# Amino Acid Swaps in a Nanobody Against a Four Helix Bundle Protein

The target is a four helix bundle protein from Planctomycetota.

Target sequence: MVASAKPNIQVRTFAFAARILKLVRALPTDAAGKAAAYQLARAGTSVGANVEEAQGSHSKAEFVRRMNIARSEAREALYWLRLVAEIDLLPKGRLSVITDEAEQIVRILVSIVKTARSRPA

Starting nanobody, the first reference, numbered sequentially like the target: QVQLQESGGGLVQPGGSLRLSCAASGSILSESDVGWYRQDPGKGRELVALILSGGRTLYAGSVKGRFTISRDNAKNTVYLEMSSLKPEDTAVYYCNALYFDKRRGYENFWGQGTQVTVSS

Predicted structure:
Amino acid sequence: MVASAKPNIQVRTFAFAARILKLVRALPTDAAGKAAAYQLARAGTSVGANVEEAQGSHSKAEFVRRMNIARSEAREALYWLRLVAEIDLLPKGRLSVITDEAEQIVRILVSIVKTARSRPA
Amino acid sequence: QVQLQESGGGLVQPGGSLRLSCAASGSILSESDVGWYRQDPGKGRELVALILSGGRTLYAGSVKGRFTISRDNAKNTVYLEMSSLKPEDTAVYYCNALYFDKRRGYENFWGQGTQVTVSS
Repeated sequence: MVASAKPNIQVRTFAFAARILKLVRALPTDAAGKAAAYQLARAGTSVGANVEEAQGSHSKAEFVRRMNIARSEAREALYWLRLVAEIDLLPKGRLSVITDEAEQIVRILVSIVKTARSRPA
Repeated sequence: QVQLQESGGGLVQPGGSLRLSCAASGSILSESDVGWYRQDPGKGRELVALILSGGRTLYAGSVKGRFTISRDNAKNTVYLEMSSLKPEDTAVYYCNALYFDKRRGYENFWGQGTQVTVSS
């Protein structure tokens, strides 16, 4: 039986990516803002992209690999969100919802990878 | 400025239904990602349902199949239809709007919350 991501996580990571892309359009256009925008957009959209690729996997190993990359990208996106808040590129209150969502996505992806690894091959 | 107001909460028996409404004082909900969150005392807010500005919806696993989020742009209102309610659905429910516009930038708005109690 090939492990697959829950349908909820596919929709959730897609929504996260869309919200990240809206957020980065609001960042300042100076050097700090551009650097944060690029990195956050890359990491934030890669989460869902890897979740989608995992749906097409033909083995448990491939599924686990793709979902683990998604988890890593979610942690990076969270890092950039926290950095954006720390240096006040956007007000912290405006970032709270999407930052909390990034935290939840990391927790969900950790759980998915753990479950997939614990199942017998 | 923009204010969100939730309504429709109350006391209901297990298996019952409620319809929560989130209305905005401005015409921003049609362009917002709107979410319903719930919170038990002493805990953080949990995402229940989300509708993106483009219409795509997302539900927490615990409510999928029982709750439906929808948007009425003409009324500038977002709804959460809740059916087959369970005692564990008891919480304060909050509406959140994440708004982006080229002129107004990136904004995050919360309502004051509405209590939902499911009890026999």

Every structure and every binding effect described here comes from a structure prediction model; none was measured in a laboratory.

## L50->F

Problem: Residue 50 of the binder sits in CDR2. Is the L50->F variant, which trades leucine for a larger aromatic, predicted to strengthen or weaken binding to the target?

Solution: Predicted to weaken it, by a wide margin, so the reference stays. In the reference, L50 rests against the target's R19. With F50 the model finds no placement it trusts, so there are no new contacts to read. One inference is that the ring is too bulky for a spot that leucine fills.

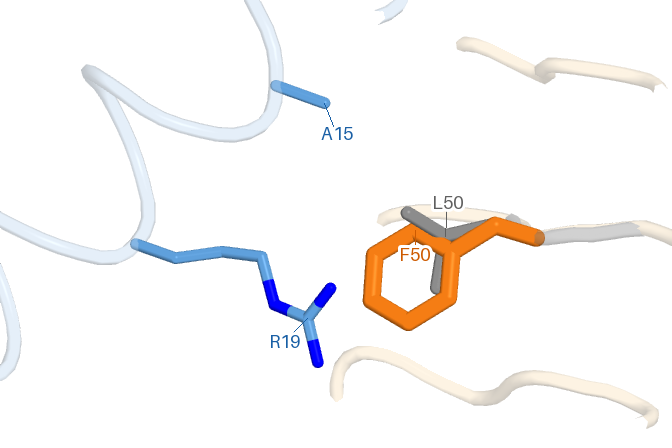
Close-up of L50->F laid onto the earlier design's pose, with the old side chain in gray, the new one in orange and the target's A15 and R19 in blue. Throughout, dashed lines are the polar contacts of just the one model drawn; the text counts only contacts that most of the models share.

## L50->P with L98->I

Problem: This candidate changes CDR2 and CDR3 together. Were the binder to carry L50->P and L98->I, how would it fare against the target relative to the reference?

Solution: Likely far worse than the reference, which is kept. Both leucines lean on the target's R19 in the reference, and neither replacement gets a reliable modelled position. Proline is rigid and isoleucine is branched, so either might disturb the fit. The pair was tried only together, so the blame can't be divided.

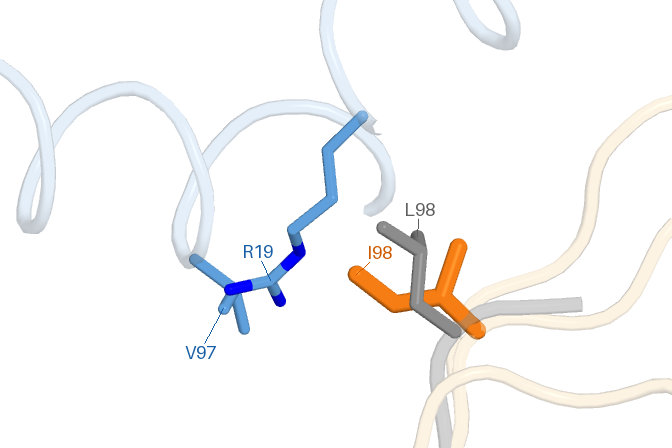
Close-up of L98->I laid onto the earlier design's pose, with the target's R19 and V97.

## L58->I with K102->N

Problem: L58 is in CDR2 and K102 in CDR3. One swap only reshapes a greasy side chain; the other removes a positive charge. Can this variant out-bind the reference?

Solution: No, it is predicted to fall far short, and the reference is unchanged. L58 had covered the target's V11 and R12, while K102 made only slight contact with R25. The model offers no dependable pose for the pair. The lost contacts make L58 the likelier culprit, but that is a guess, since the swaps came together.

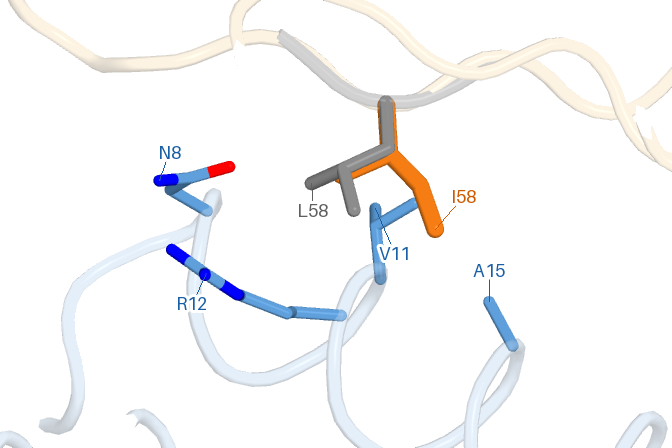
Close-up of L58->I laid onto the earlier design's pose, with the target's N8, V11, R12 and A15.

## L50->E with N108->I

Problem: Here CDR2 gains a negative charge and CDR3 loses a polar side chain. Is the variant predicted to strengthen or weaken binding?

Solution: Predicted to weaken it greatly; the reference holds. L50 touches the target's R19, so an acid there might look attractive. N108 uses its side chain to hydrogen-bond the backbone of the target's G93, and also lies against R94 and V97. Isoleucine cannot make that hydrogen bond, which may contribute, but no convincing pose emerges and the two effects can't be separated.

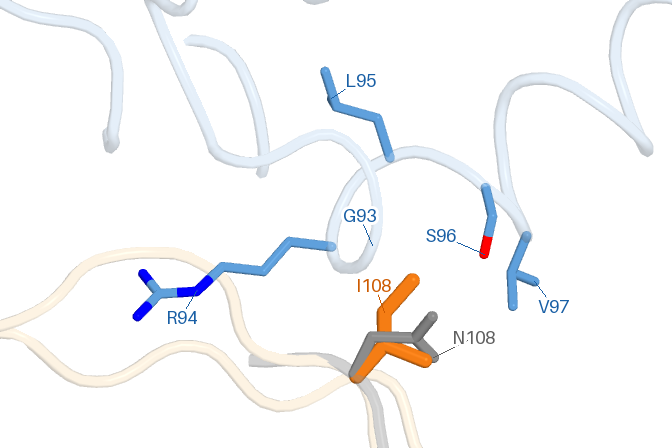
Close-up of N108->I laid onto the earlier design's pose, with the target's G93, R94, L95, S96 and V97.

## L52->I

Problem: L52, also in CDR2, becomes its own isomer. Were the binder to carry L52->I, how would it fare relative to the reference?

Solution: Likely much worse than the reference, which remains in place. L52 nestles against the target's A15 and R19, and I52 has no trustworthy modelled contacts to compare. Size and greasiness barely change, so the inference left is shape: isoleucine's branch sits closer to the backbone and may not suit this surface.

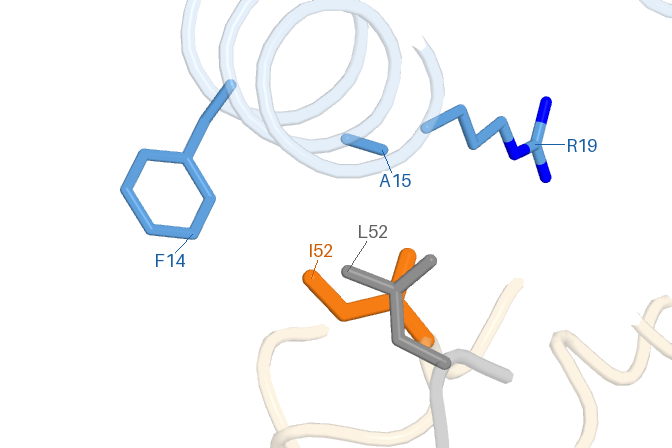
Close-up of L52->I, with the target's A15, F14 and R19.

## L52->F with E107->G

Problem: CDR2 receives a bulkier aromatic while CDR3 gives up an acid. Can this variant out-bind the reference?

Solution: No, the prediction puts it far behind, and the reference stands. L52 had sat on the target's A15 and R19, and E107 had formed a salt bridge with R94. Glycine has no charge to offer R94, a plausible loss. Still, the model commits to no pose, and nothing here isolates either swap.

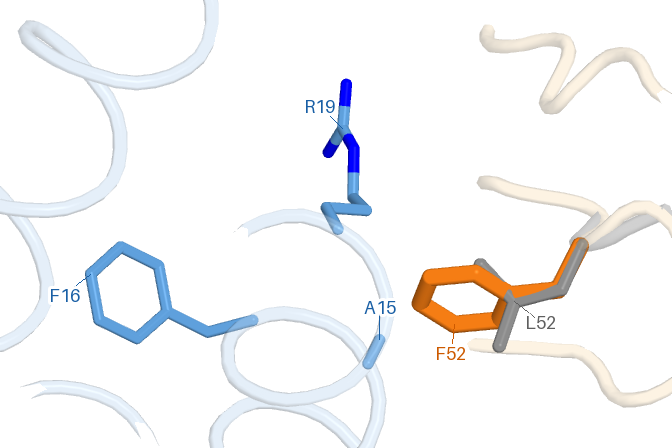
Close-up of L52->F laid onto the earlier design's pose, with the target's A15, F16 and R19.

## L50->R

Problem: Position 50 in CDR2 now receives a long, positively charged side chain. Is the L50->R variant predicted to strengthen or weaken binding?

Solution: Predicted to weaken it, again heavily; the reference is retained. L50's neighbor on the target is R19, itself positive. Repulsion between like charges is a reasonable inference, though without a believable pose it can't be checked.

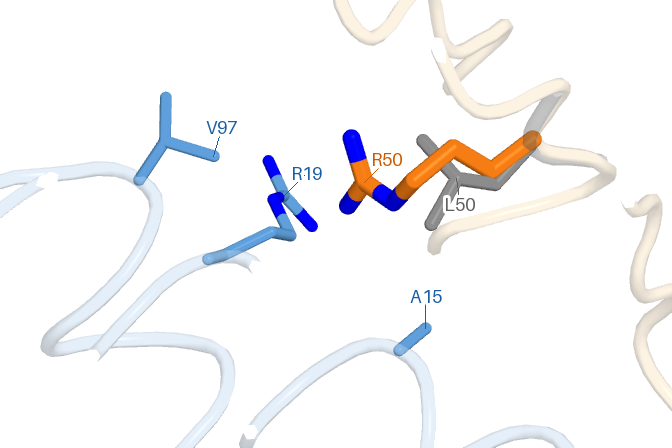
Close-up of L50->R laid onto the earlier design's pose, with the target's A15, R19 and V97.

## N108->D

Problem: In CDR3, a neutral amide becomes an acid of nearly the same size. Were the binder to carry N108->D, how would it fare relative to the reference?

Solution: Likely worse than the reference, which therefore stays. N108's side chain hydrogen-bonds the backbone of the target's G93, and the residue also contacts R94 and V97. A negative charge near R94 sounds helpful, yet the prediction does not reward it, and no secure pose shows why. Perhaps the acid is a poorer partner for that backbone.

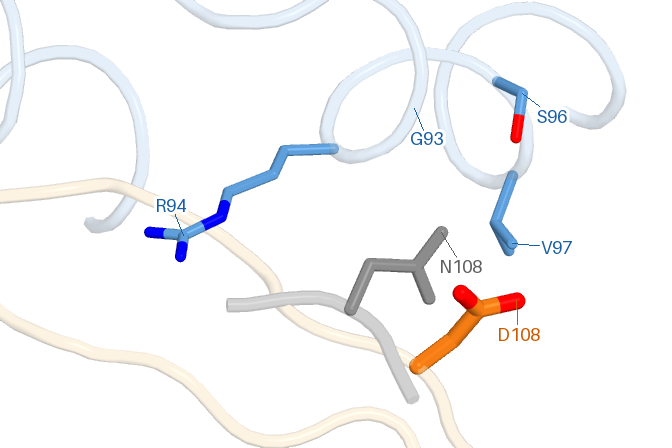
Close-up of N108->D, with the target's G93, R94, S96 and V97.

## L50->V

Problem: This swap keeps position 50 greasy but makes it smaller. Can the L50->V variant out-bind the reference?

Solution: No, it is expected to fall well short, and the reference carries on. L50's contact is with the target's R19, and V50 yields no firm pose. Greasiness alone is evidently not enough for the model. Valine is shorter, phenylalanine larger, and both fare badly here, so leucine's particular size may matter.

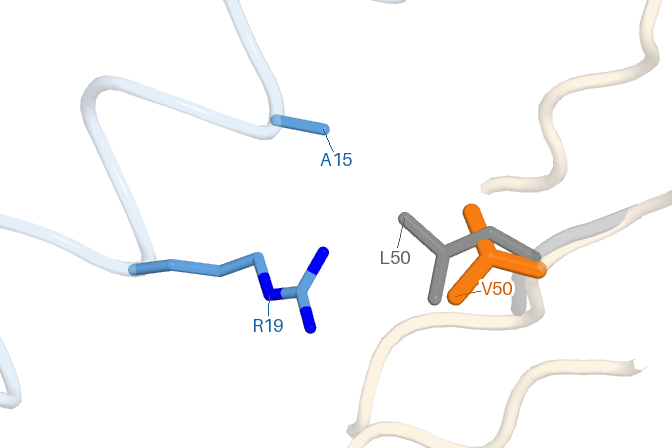
Close-up of L50->V laid onto the earlier design's pose, with the target's A15 and R19.

## D33->W

Problem: D33 lies in CDR1. The swap exchanges a small acid for a large, uncharged aromatic. Is the D33->W variant predicted to strengthen or weaken binding?

Solution: Predicted to weaken it by a large amount; the reference survives. D33 forms salt bridges with the target's R19 and K22. Tryptophan cannot, so the likely cost is the negative charge facing two positive residues. The new side chain's own contacts remain unknown, for lack of a reliable pose.

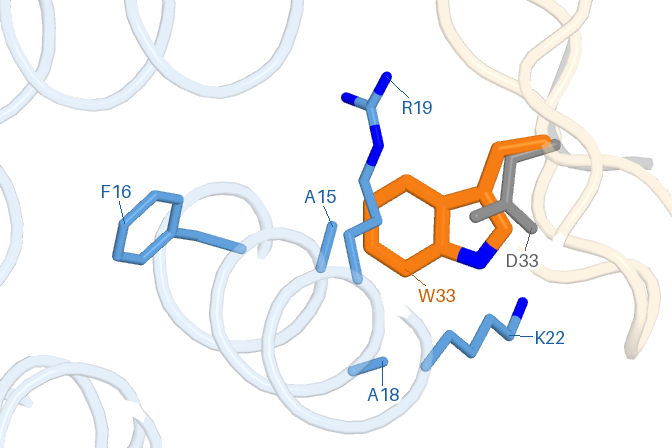
Close-up of D33->W laid onto the earlier design's pose, with the target's A15, F16, A18, R19 and K22.

## R56->K with T57->E

Problem: Two neighbors in CDR2 change: one keeps its positive charge, the other gains a negative one. Were the binder to carry both, how would it fare relative to the reference?

Solution: Likely worse than the reference, which is kept. R56 lies on the target's F14, and T57 only grazes V11. A new charge beside greasy V11 is a possible problem, but the model gives no solid pose and the swaps were not tested apart.

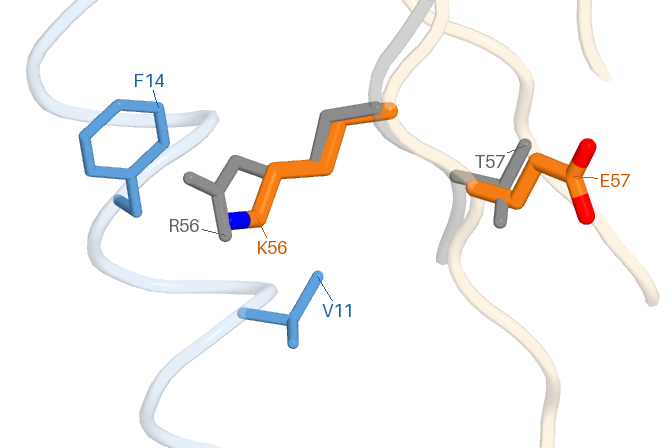
Close-up of R56->K and T57->E, with the target's V11 and F14.

## Y106->P

Problem: In CDR3, a large aromatic gives way to a compact, rigid residue. Can the Y106->P variant out-bind the reference?

Solution: Yes, by a large predicted margin, and it becomes the new reference. Y106 had touched the target's L23, A26 and R94. P106 keeps L23 and R94, exchanges A26 for I98, and retains its backbone hydrogen bond to R94. Elsewhere, D33 loses its salt bridge to K22 and S53 its hydrogen bond there, while L98 reaches I98 and F100 shifts from R25 to R19. The contact tally alone doesn't explain so large a gain; proline's rigidity may help hold the loop.

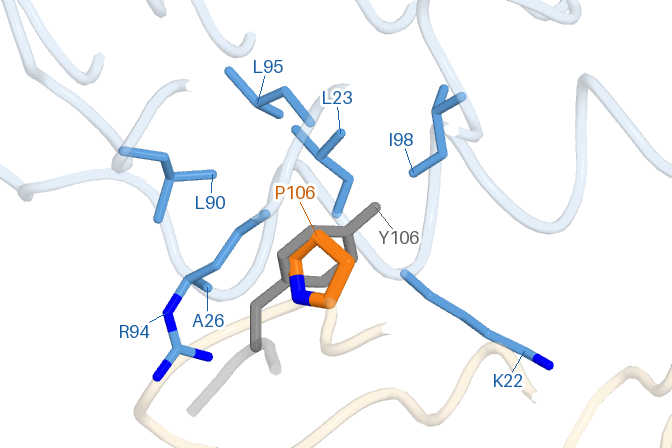
Close-up of Y106->P, with the target's K22, L23, A26, L90, R94, L95 and I98.

## N108->D, on the new reference

Problem: The same acid is now placed beside P106. Is the N108->D variant predicted to strengthen or weaken binding?

Solution: Predicted to weaken it strongly, so the P106 reference stays. This time there is a pose to read. D108 still rests on the target's V97, but the side-chain hydrogen bond to the backbone of G93 is gone. As before, the inference is that the acid replaces the neutral amide poorly.

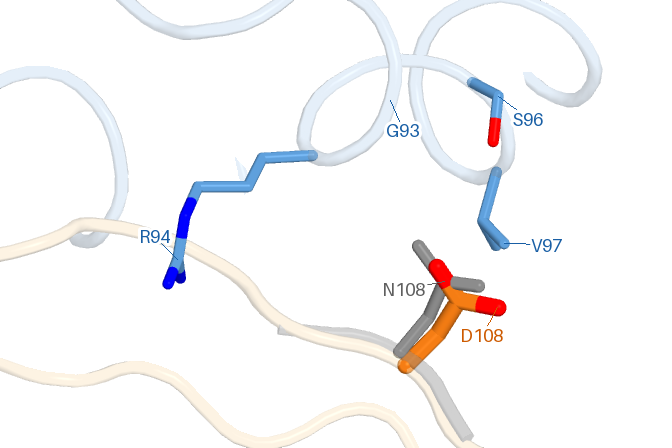
Close-up of N108->D, with the target's G93, R94, S96 and V97.

## R56->Y

Problem: In CDR2, a charged, flexible side chain becomes an aromatic one. Were the binder to carry R56->Y, how would it fare relative to the reference?

Solution: Likely on par with the reference, so R56 is kept for now. R56 only skims the target's V11 and F14, whereas Y56 settles firmly on both, as an aromatic plausibly would on greasy neighbors. D33 also regains its salt bridge to K22, and L50 touches R19. Why these gains bring no predicted advantage is not clear from the contacts.

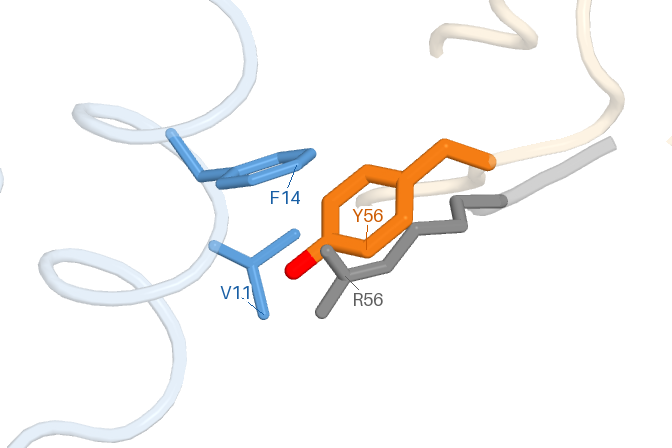
Close-up of R56->Y, with the target's V11 and F14.

## P106->F

Problem: Position 106 in CDR3 returns to a large aromatic, this time without tyrosine's hydroxyl. Can the P106->F variant out-bind the reference?

Solution: No, it is predicted to trail by a long way, and P106 remains. F106 keeps the target's L23 and adds R19, but loses I98, R94 and the backbone hydrogen bond to R94. D33 and S53 recover their polar links to K22, which evidently doesn't compensate. Bulk seems unwelcome here, in line with the result for Y106.

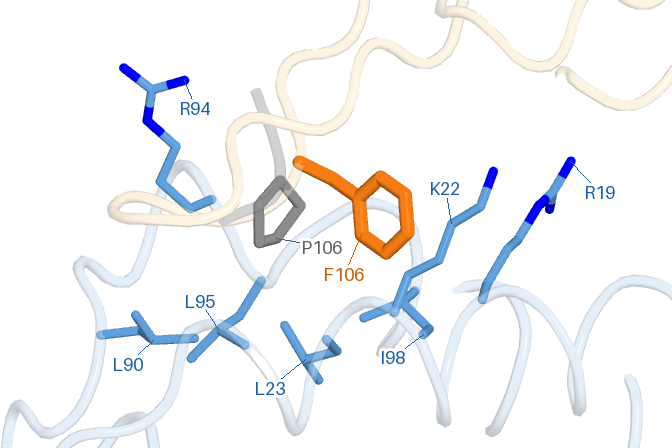
Close-up of P106->F, with the target's R19, K22, L23, L90, R94, L95 and I98.

## R56->Y with L98->M

Problem: The CDR2 tyrosine returns, joined by a CDR3 swap from leucine to the longer, more flexible methionine. Is this variant predicted to strengthen or weaken binding?

Solution: Predicted to strengthen it, plainly, and the candidate becomes the reference with both swaps. Y56 again covers the target's V11 and F14. M98 keeps L98's contacts with R19 and I98 and adds V97, which its length may allow. G105 gains a backbone hydrogen bond to R94, while N108 loses its bond to G93 and L58 its contact with R12. Since R56->Y alone only tied, methionine may matter, but it was never tried alone.

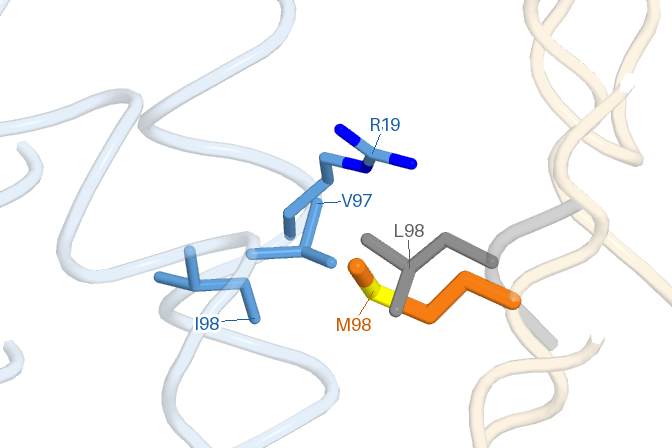
Close-up of L98->M, with the target's R19, V97 and I98.

## L58->Y

Problem: Position 58 in CDR2 changes from leucine to an aromatic with a hydroxyl group. Were the binder to carry L58->Y, how would it fare relative to the reference?

Solution: Likely better than the reference, by a clear margin, and it takes over that role. L58 had touched only the target's V11. Y58 covers N8, V11 and R12 and hydrogen-bonds R12; a larger, partly polar side chain plausibly suits this mixed surface. Nearby, Y56 reaches A15, Y59 makes a backbone hydrogen bond to N8, and K64's side chain bonds the backbone of K6. The cost is contact with I98, given up by M98, F100 and P106.

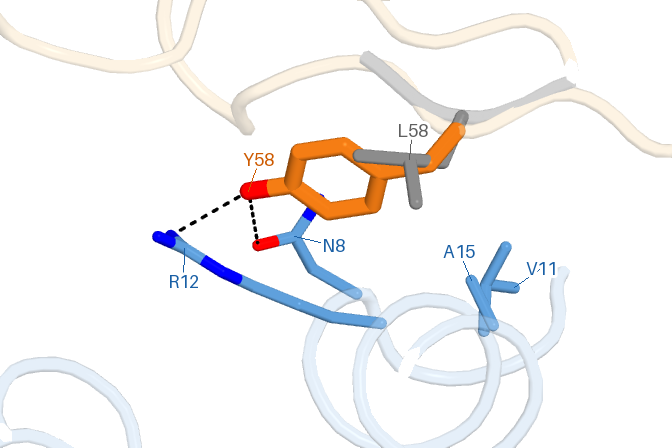
Close-up of L58->Y, with the target's N8, V11, R12 and A15.

## The final design

The best candidate overall is this last one, which differs from the starting nanobody by R56->Y, L58->Y, L98->M and Y106->P. It is predicted to bind far better than the start.

Final sequence: QVQLQESGGGLVQPGGSLRLSCAASGSILSESDVGWYRQDPGKGRELVALILSGGYTYYAGSVKGRFTISRDNAKNTVYLEMSSLKPEDTAVYYCNAMYFDKRRGPENFWGQGTQVTVSS

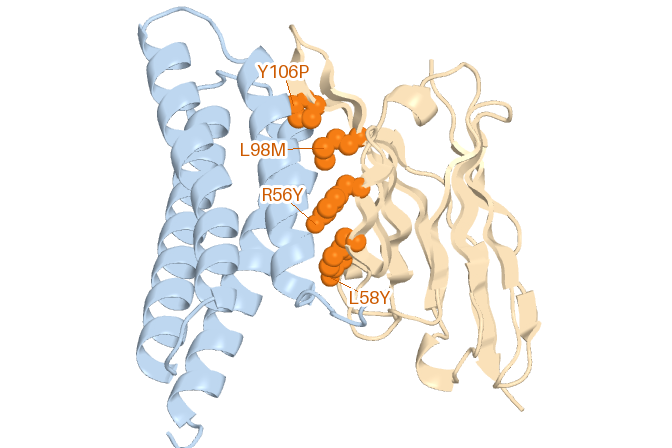
The whole final complex, with the target in pale blue, the binder in pale orange and the side chains that differ from the start as orange spheres.

## What this target wants from a binder

The predictions favor an acid at position 33, facing the target's positive R19 and K22; the one uncharged replacement, tryptophan, did badly. E107 likewise pairs with R94, though its loss was tested only alongside another swap.

Positions 50 and 52 favor leucine against R19 and, for 52, A15. Larger, smaller, branched and charged replacements at 50 all failed, although proline and glutamate came with partners. At 52, isoleucine failed alone and phenylalanine in a pair.

Positions 56 and 58 favor tyrosine, spread over N8, V11, R12, F14 and A15. The evidence is firmer at 58, where the swap helped by itself; at 56 it only tied alone.

In CDR3, position 106 favors compact proline over either bulky aromatic tried. Methionine at 98 looks promising, touching R19 and V97, but its benefit is not isolated. Position 108 favors asparagine over aspartate, which lost twice. Its hydrogen bond to G93 is not the whole story, since the final design lacks it.

What to avoid, on these predictions, is positive charge beside R19, bulk at 106, and the assumption that an acid near R94 always helps: E107 suits that neighborhood, while D108 does not.